Side-chain substitutions in a minibinder against an archaeal Roadblock/LAMTOR2 protein

The starting design was a 64-residue minibinder that sat along an exposed strand of its target, a Roadblock/LAMTOR2 domain-containing protein from unclassified Candidatus Bathyarchaeota. All structures and binding effects described here were computed, and experiments would be needed to confirm them.

Target sequence: MSISEQIADKLRALEARIPDVEAGLVVTPEGLTIASALPPDADEERIAAMCAAAHSTAERICRELGKGEAQMSLVRGEGGYILVTSAGPSAILMIMTRPEAKLGLLFLEMRRLAKEIEELVGRF

Starting binder sequence: MKLIFEPSGPPKTFDEAAKEAEEAMERADKEAEERGEKVEVIIIIFHKANPNGNYQFLKFPFVS

Predicted structure:
């Protein structure tokens, strides 16, 4: 099973464990998809590019304001949350959720999953 | 729309910072409602406060 398939399985498992999680994506810093578990009508390439850009912007904001590295970014909109975090130097993890999602659980699961992804990608 | 960021309080564990961020978002909603406004988007960026893993966040509420 490829690294991409293993990561996709982890994304789908998260969605199954936490029904409020609606989508997941792992991308390179350049905006290329490594793995995804997105709805069938999603524009994966556009979402991947936006994910990488959002992460890069968060990193720049932290650096410019003297806050060091961004650890996790959260966007809350009317339709729910988008959470983005580094999963090692070569991968970025994003999940999208319903507004009813429990943030404490999401933060815990995001950090755990990002570490697992980093270990998978970092083996190479 | 005004861009306002609010640094969090003292450095804490990530779990504590996350809980504080949830409370800060709730407060932002209540304060906006009192003014007849709605917070449409909130951006929160969590960062390490020091190398030992203590965390803080920046909050950017966008009000209509």
């Amino acid at each position: 099973m490829s690294i991409s398939e293993q990561i996709a399985d982890k994304l789908r498992a998260l969605e199954a464990r936490i029904p409020d999680v609606e989508a997941g994506l792992v991308v390179t810093p350049e905006g290329l998809t490594i793995a995804s578990a997105l709805p069938p009508d999603a524009d994966e390439e556009r979402i991947a590019a936006m994910c990488a850009a959002a992460h890069s912007t968060a990193e720049r904001i932290c650096r410019e304001l003297g806050k060091g590295e961004a650890q996790m970014s959260l966007v809350r909109g009317e339709g729910g949350y988008i959470l983005v975090t580094s999963a090692g130097p070569s991968a970025i993890l994003m999940i999208m959720t319903r507004p009813e999602a429990k943030l404490g659980l999401l933060f815990l699961e995001m950090r755990r999953l990002a570490k697992e992804i980093e270990e998978l990608v970092g083996r190479f | 729309m005004k861009l306002i960021f609010e640094p969090s309080g003292p450095p804490k564990t990530f779990d504590e910072a996350a809980k504080e961020a949830e409370e800060a978002m709730e407060r932002a909603d209540k304060e906006a409602e009192e003014r007849g406004e709605k917070v449409e988007v909130i951006i929160i960026i969590f960062h390490k406060a020091n190398p030992n893993g203590n965390y803080q966040f920046l909050k950017f509420p966008f009000v209509s």

The binder's second strand paired with the target's through backbone hydrogen bonds, from I42 to target R76, I44 to L74, and F46 to Q71 and M72. On one face of this joint sheet, the binder's helix laid F14, A18 and E22 against a patch that included target M72, L103 and F107. On the other, binder I45 and F5 met the target helix bearing A58, I61 and L65. Salt bridges joined binder D29 and K38 to target R76 and E78. Each round was compared with the parent, the best design up to that point.

With I44D/H47L/K48A in place, the binder was predicted to fall far short of the parent. No reliable pose emerged, so new contacts could not be assigned. In the parent, these second-strand residues had rested against target L74, K67 and Q71, respectively. Burying aspartate beside a leucine was plausibly costly, although the three effects could not be separated.

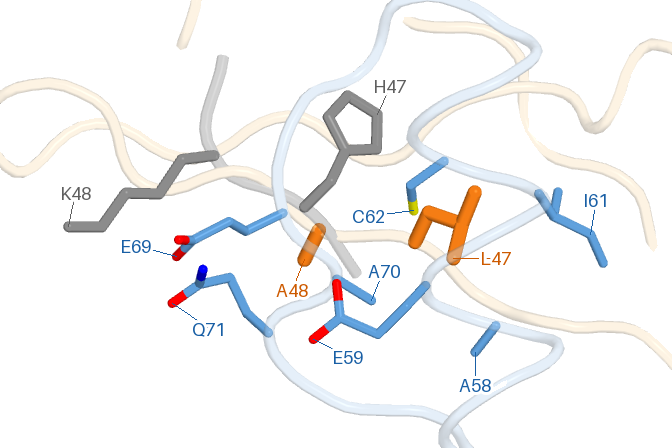
H47L and K48A, overlaid on the parent's pose near target I61, C62, E69 and Q71, with old side chains in gray, new ones in orange and target residues in blue. Throughout, dashed lines are the polar contacts of just the one model drawn; the text counts only contacts that most of the models share.

In the second round, predicted binding went up with P7E/P51D. Neither proline had made lasting contact with the target. E7, on the first strand, formed a salt bridge with target K67, while D51 remained out of contact in its loop. Binder K48 also gained a salt bridge with target E69, and H47 lost its hydrogen bond to the K67 backbone. Charge pairing along this target loop was a likely source of the gain, and both substitutions were carried forward.

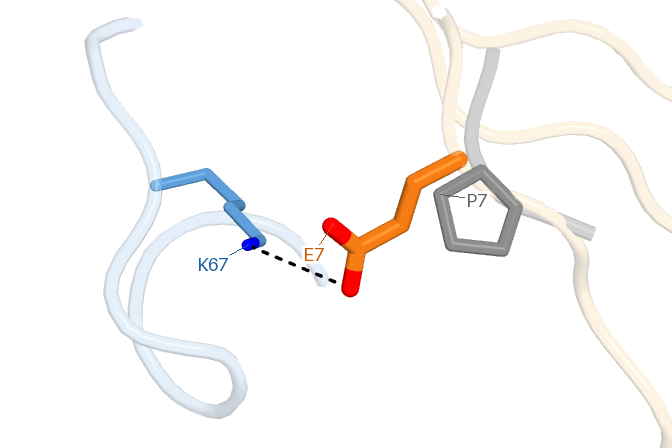
P7E beside target K67.

The next round modelled V41L, which appeared to leave binding essentially unaffected. Valine at this second-strand position had only grazed target V75 and R76, and the longer leucine added just a glancing contact with G77. The parent was kept.

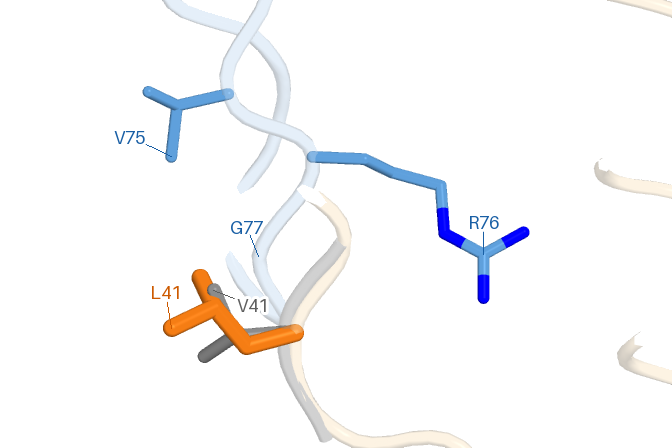
V41L with target V75, R76 and G77.

Bearing F14N/K48A, the binder was expected to bind much less strongly. F14 had lain against target M72, F107 and R111. Asparagine still reached F107, touched L108 and hydrogen-bonded to R111, but no longer met M72. A48 kept the backbone hydrogen bond to target E69 but lost the salt bridge. A small polar group was probably a poor replacement for a ring on this largely hydrophobic patch, though the missing charge may also have mattered.

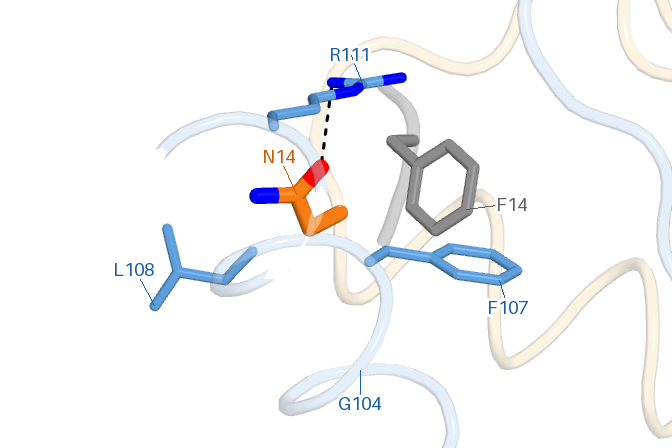
F14N near target F107, L108 and R111, with the parent laid onto the new pose.

With K59I, the binder outperformed the parent in the prediction. Neither residue at this third-strand position held a contact with the target. Elsewhere, binder M25 came to rest on target L103, and K38 stopped packing against E78. The contacts offered no direct explanation, although isoleucine favors strands and may have steadied the binder's sheet. This variant became the parent.

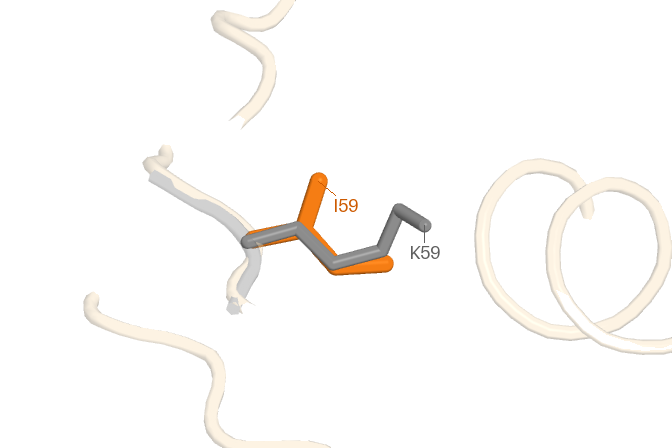
K59I, with no target residue near enough to be drawn.

Computed binding dropped sharply with E22A/K38A/K48Y, and the complex could not be placed with confidence. In the parent, E22 had leaned on target L103, while K38 and K48 had formed salt bridges with E78 and E69 at opposite ends of the paired strand. Removing both positive charges and shortening a helix contact may have been too much at once.

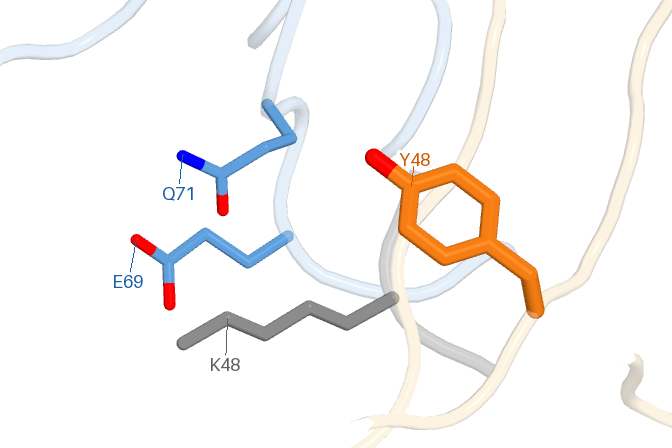
K48Y overlaid on the parent's pose, beside target E69 and Q71.

Modelled next was E40R/V41L/P61S, which appeared to enhance binding. E40, on the second strand, had placed a negative charge close to target E78, and arginine turned this into a salt bridge. L41 again barely reached the target, and position 61 made no steady contact as proline or serine. Since V41L had been neutral alone, relief of the repulsion was a reasonable explanation, though P61S could have contributed. All three were carried forward.

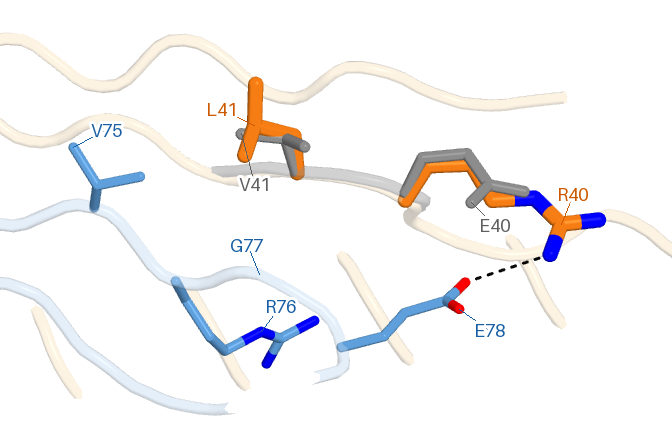
E40R and V41L alongside target V75, R76, G77 and E78.

Carrying R40L/I42D, the binder was predicted to bind less strongly. L40 gave up the salt bridge with target E78. D42 retained the backbone pairing and packing with target R76 and added a salt bridge to it, but this did not make up the difference. Aspartate is a poor strand former and costly to shield from water, so it may have suited this site less than isoleucine.

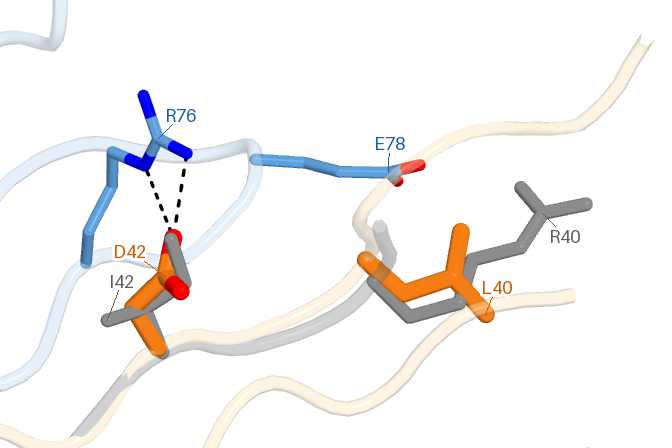
I42D and R40L with target R76 and E78.

With F60W in place, the modelled binder matched the parent. Phenylalanine on the third strand had only brushed target I61, whereas the larger tryptophan packed against it. Binder F5 meanwhile lost its contact with target L65, so one hydrophobic contact may simply have been traded for another.

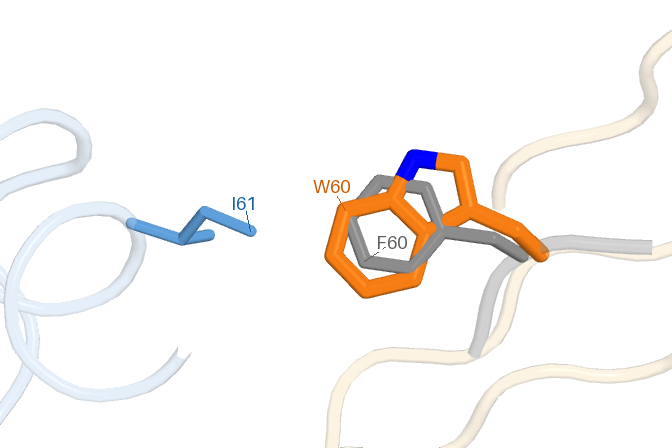
F60W next to target I61.

Predicted binding also stayed put with F60M. Methionine lost even the light contact with target I61. Together, the two variants suggested that binder position 60 contributed little to the interface, and phenylalanine was retained.

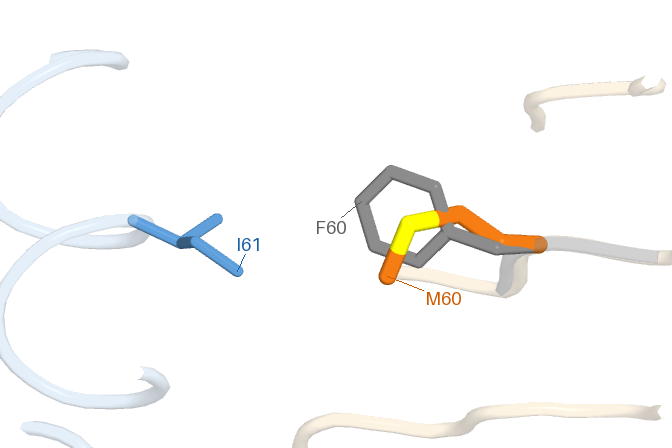
F60M next to target I61.

The following round modelled E22F/V39K/I44F, which appeared to impair binding. F22 and F44 kept the contacts their predecessors had made with target L103 and L74. K39, in place of a valine that scarcely touched target R76, brought a like charge against that arginine. Among other shifts, binder R40 lost its salt bridge with E78 and I42 no longer packed on R76. Repulsion or crowding by the new rings could each have been responsible.

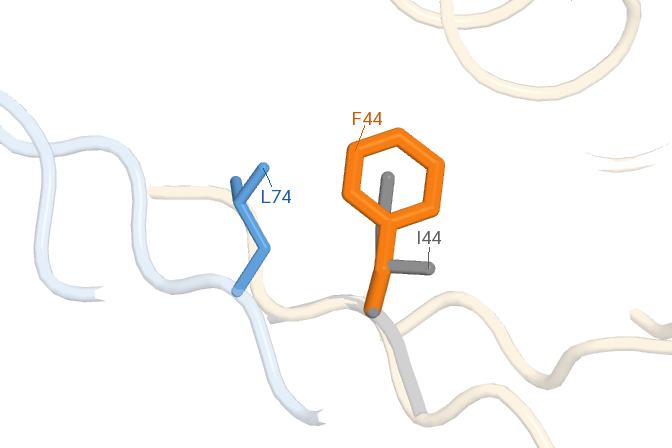
I44F against target L74.

Bearing R40Q, the binder was computed to bind with about the same strength. Glutamine lost the salt bridge to target E78 and only skimmed R76 and G77. The bridge was therefore apparently dispensable, and any earlier benefit at position 40 more likely came from removing the glutamate. This also pointed toward I42D in the decline with R40L/I42D, although leucine was never tested alone. The parent kept R40.

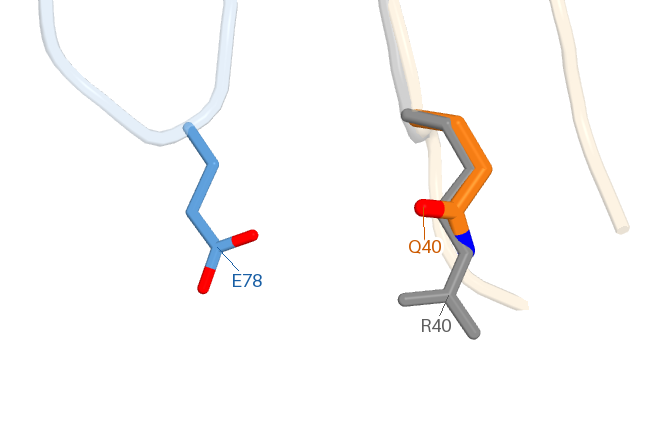
R40Q near target E78.

With V39F, the binder was predicted to underperform the parent. Like valine, phenylalanine made only marginal contact with target R76, so the contacts did not account for the loss. Both variants with a larger residue here had fared worse, hinting that this second-strand position preferred a compact side chain.

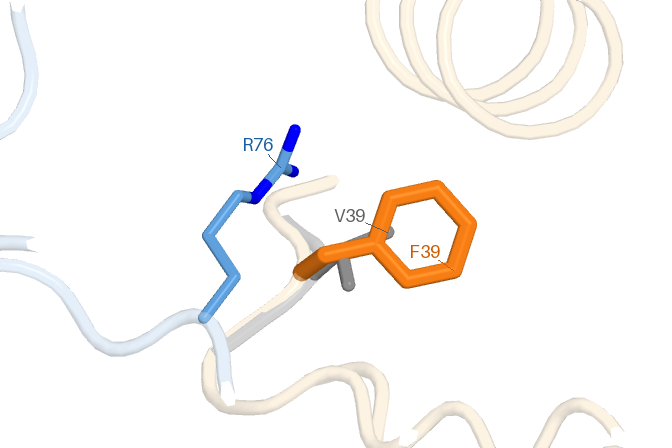
V39F near target R76.

Computed binding held roughly steady with I43V/I44V. Position 43 still lightly touched target L74 and V75, V44 preserved the backbone pairing and packing with L74, and binder L41 now settled against V75. Valine shares isoleucine's hydrophobic, beta-branched character, which probably mattered more here than the extra carbon. The parent was unchanged.

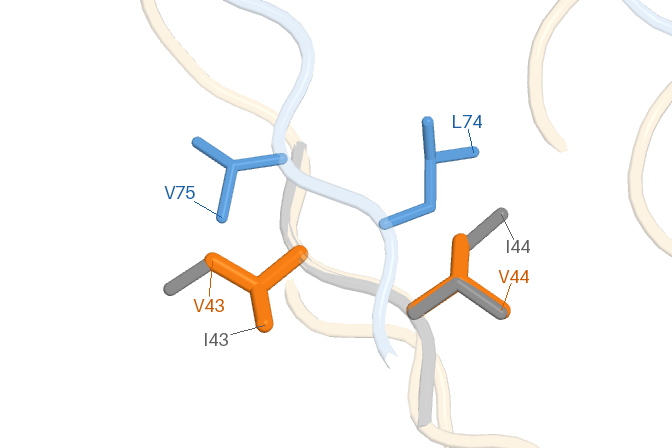
I43V and I44V with target L74 and V75.

When F5T/F46Y/Y55W was modelled, it appeared to weaken binding. Threonine on the first strand lost the contact F5 had made with target L65. Y46 still lay against target M72 and F107, and W55, on the third strand, still met Q71, but binder K48 lost its salt bridge with E69. The lost contacts and a hydroxyl introduced into a hydrophobic site were all possible causes.

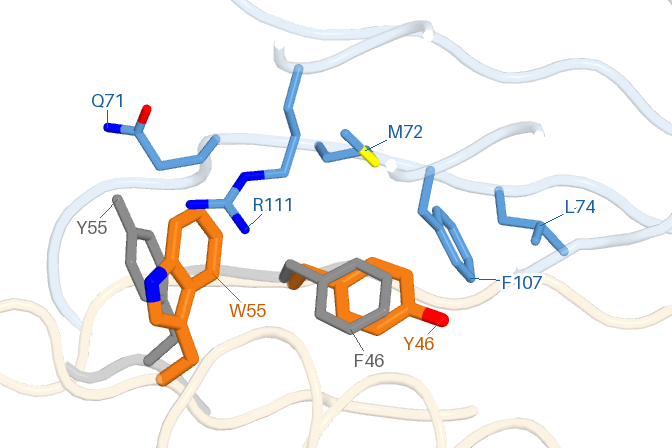
F46Y and Y55W among target Q71, M72, L74, F107 and R111.

Bearing F14M/Y55D, the binder was predicted to bind far less strongly. M14 reached target F107 and R111 but, like asparagine before it, missed M72. D55 barely met target Q71, on which tyrosine had packed, and the binder also lost the contact of F5 with L65 and the salt bridge of K48 with E69. Both replacements of F14 thus accompanied large losses, suggesting a need for the ring, though neither was tested alone.

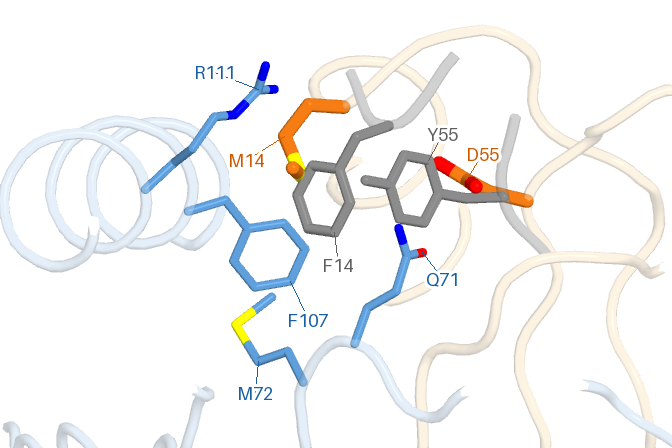
F14M and Y55D with target Q71, M72, F107 and R111.

The best design overall came from the seventh round and carried P7E/P51D/E40R/V41L/K59I/P61S. It was predicted to bind far better than the starting design, through a confidently modelled interface.

Final binder sequence: MKLIFEESGPPKTFDEAAKEAEEAMERADKEAEERGEKVRLIIIIFHKANDNGNYQFLIFSFVS

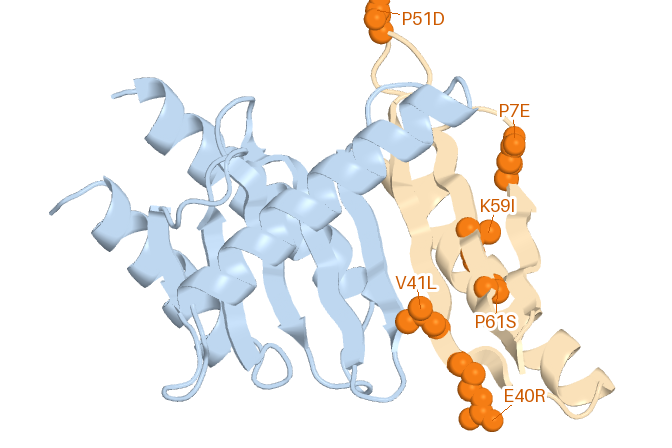
The final complex, with the target in pale blue, the binder in pale orange and side chains that differ from the start as orange spheres.

For this target, the predictions favored a binder that paired its backbone with the strand from Q71 to R76, using binder positions 42, 44 and 46, and covered the hydrophobic surface on either side. They favored beta-branched hydrophobic residues at 42 to 45, with valine tolerated at 43 and 44, and phenylalanine at 14 and 46 against target M72 and F107. The best design also kept F5 on target L65, Y55 on Q71, and E22 and M25 on L103. Around the edges, the models favored complementary charges, with binder E7 facing target K67, K48 facing E69 and D29 facing R76, while arginine or glutamine served equally near E78. Positions 41 and 60 tolerated the hydrophobic alternatives tried. The changes to avoid, inferred mostly from combined substitutions, were aspartate in the paired strand, loss of the aromatic residues at 5, 14 or 55, removal of K48, bulk at 39, and like charges beside target R76 or E78.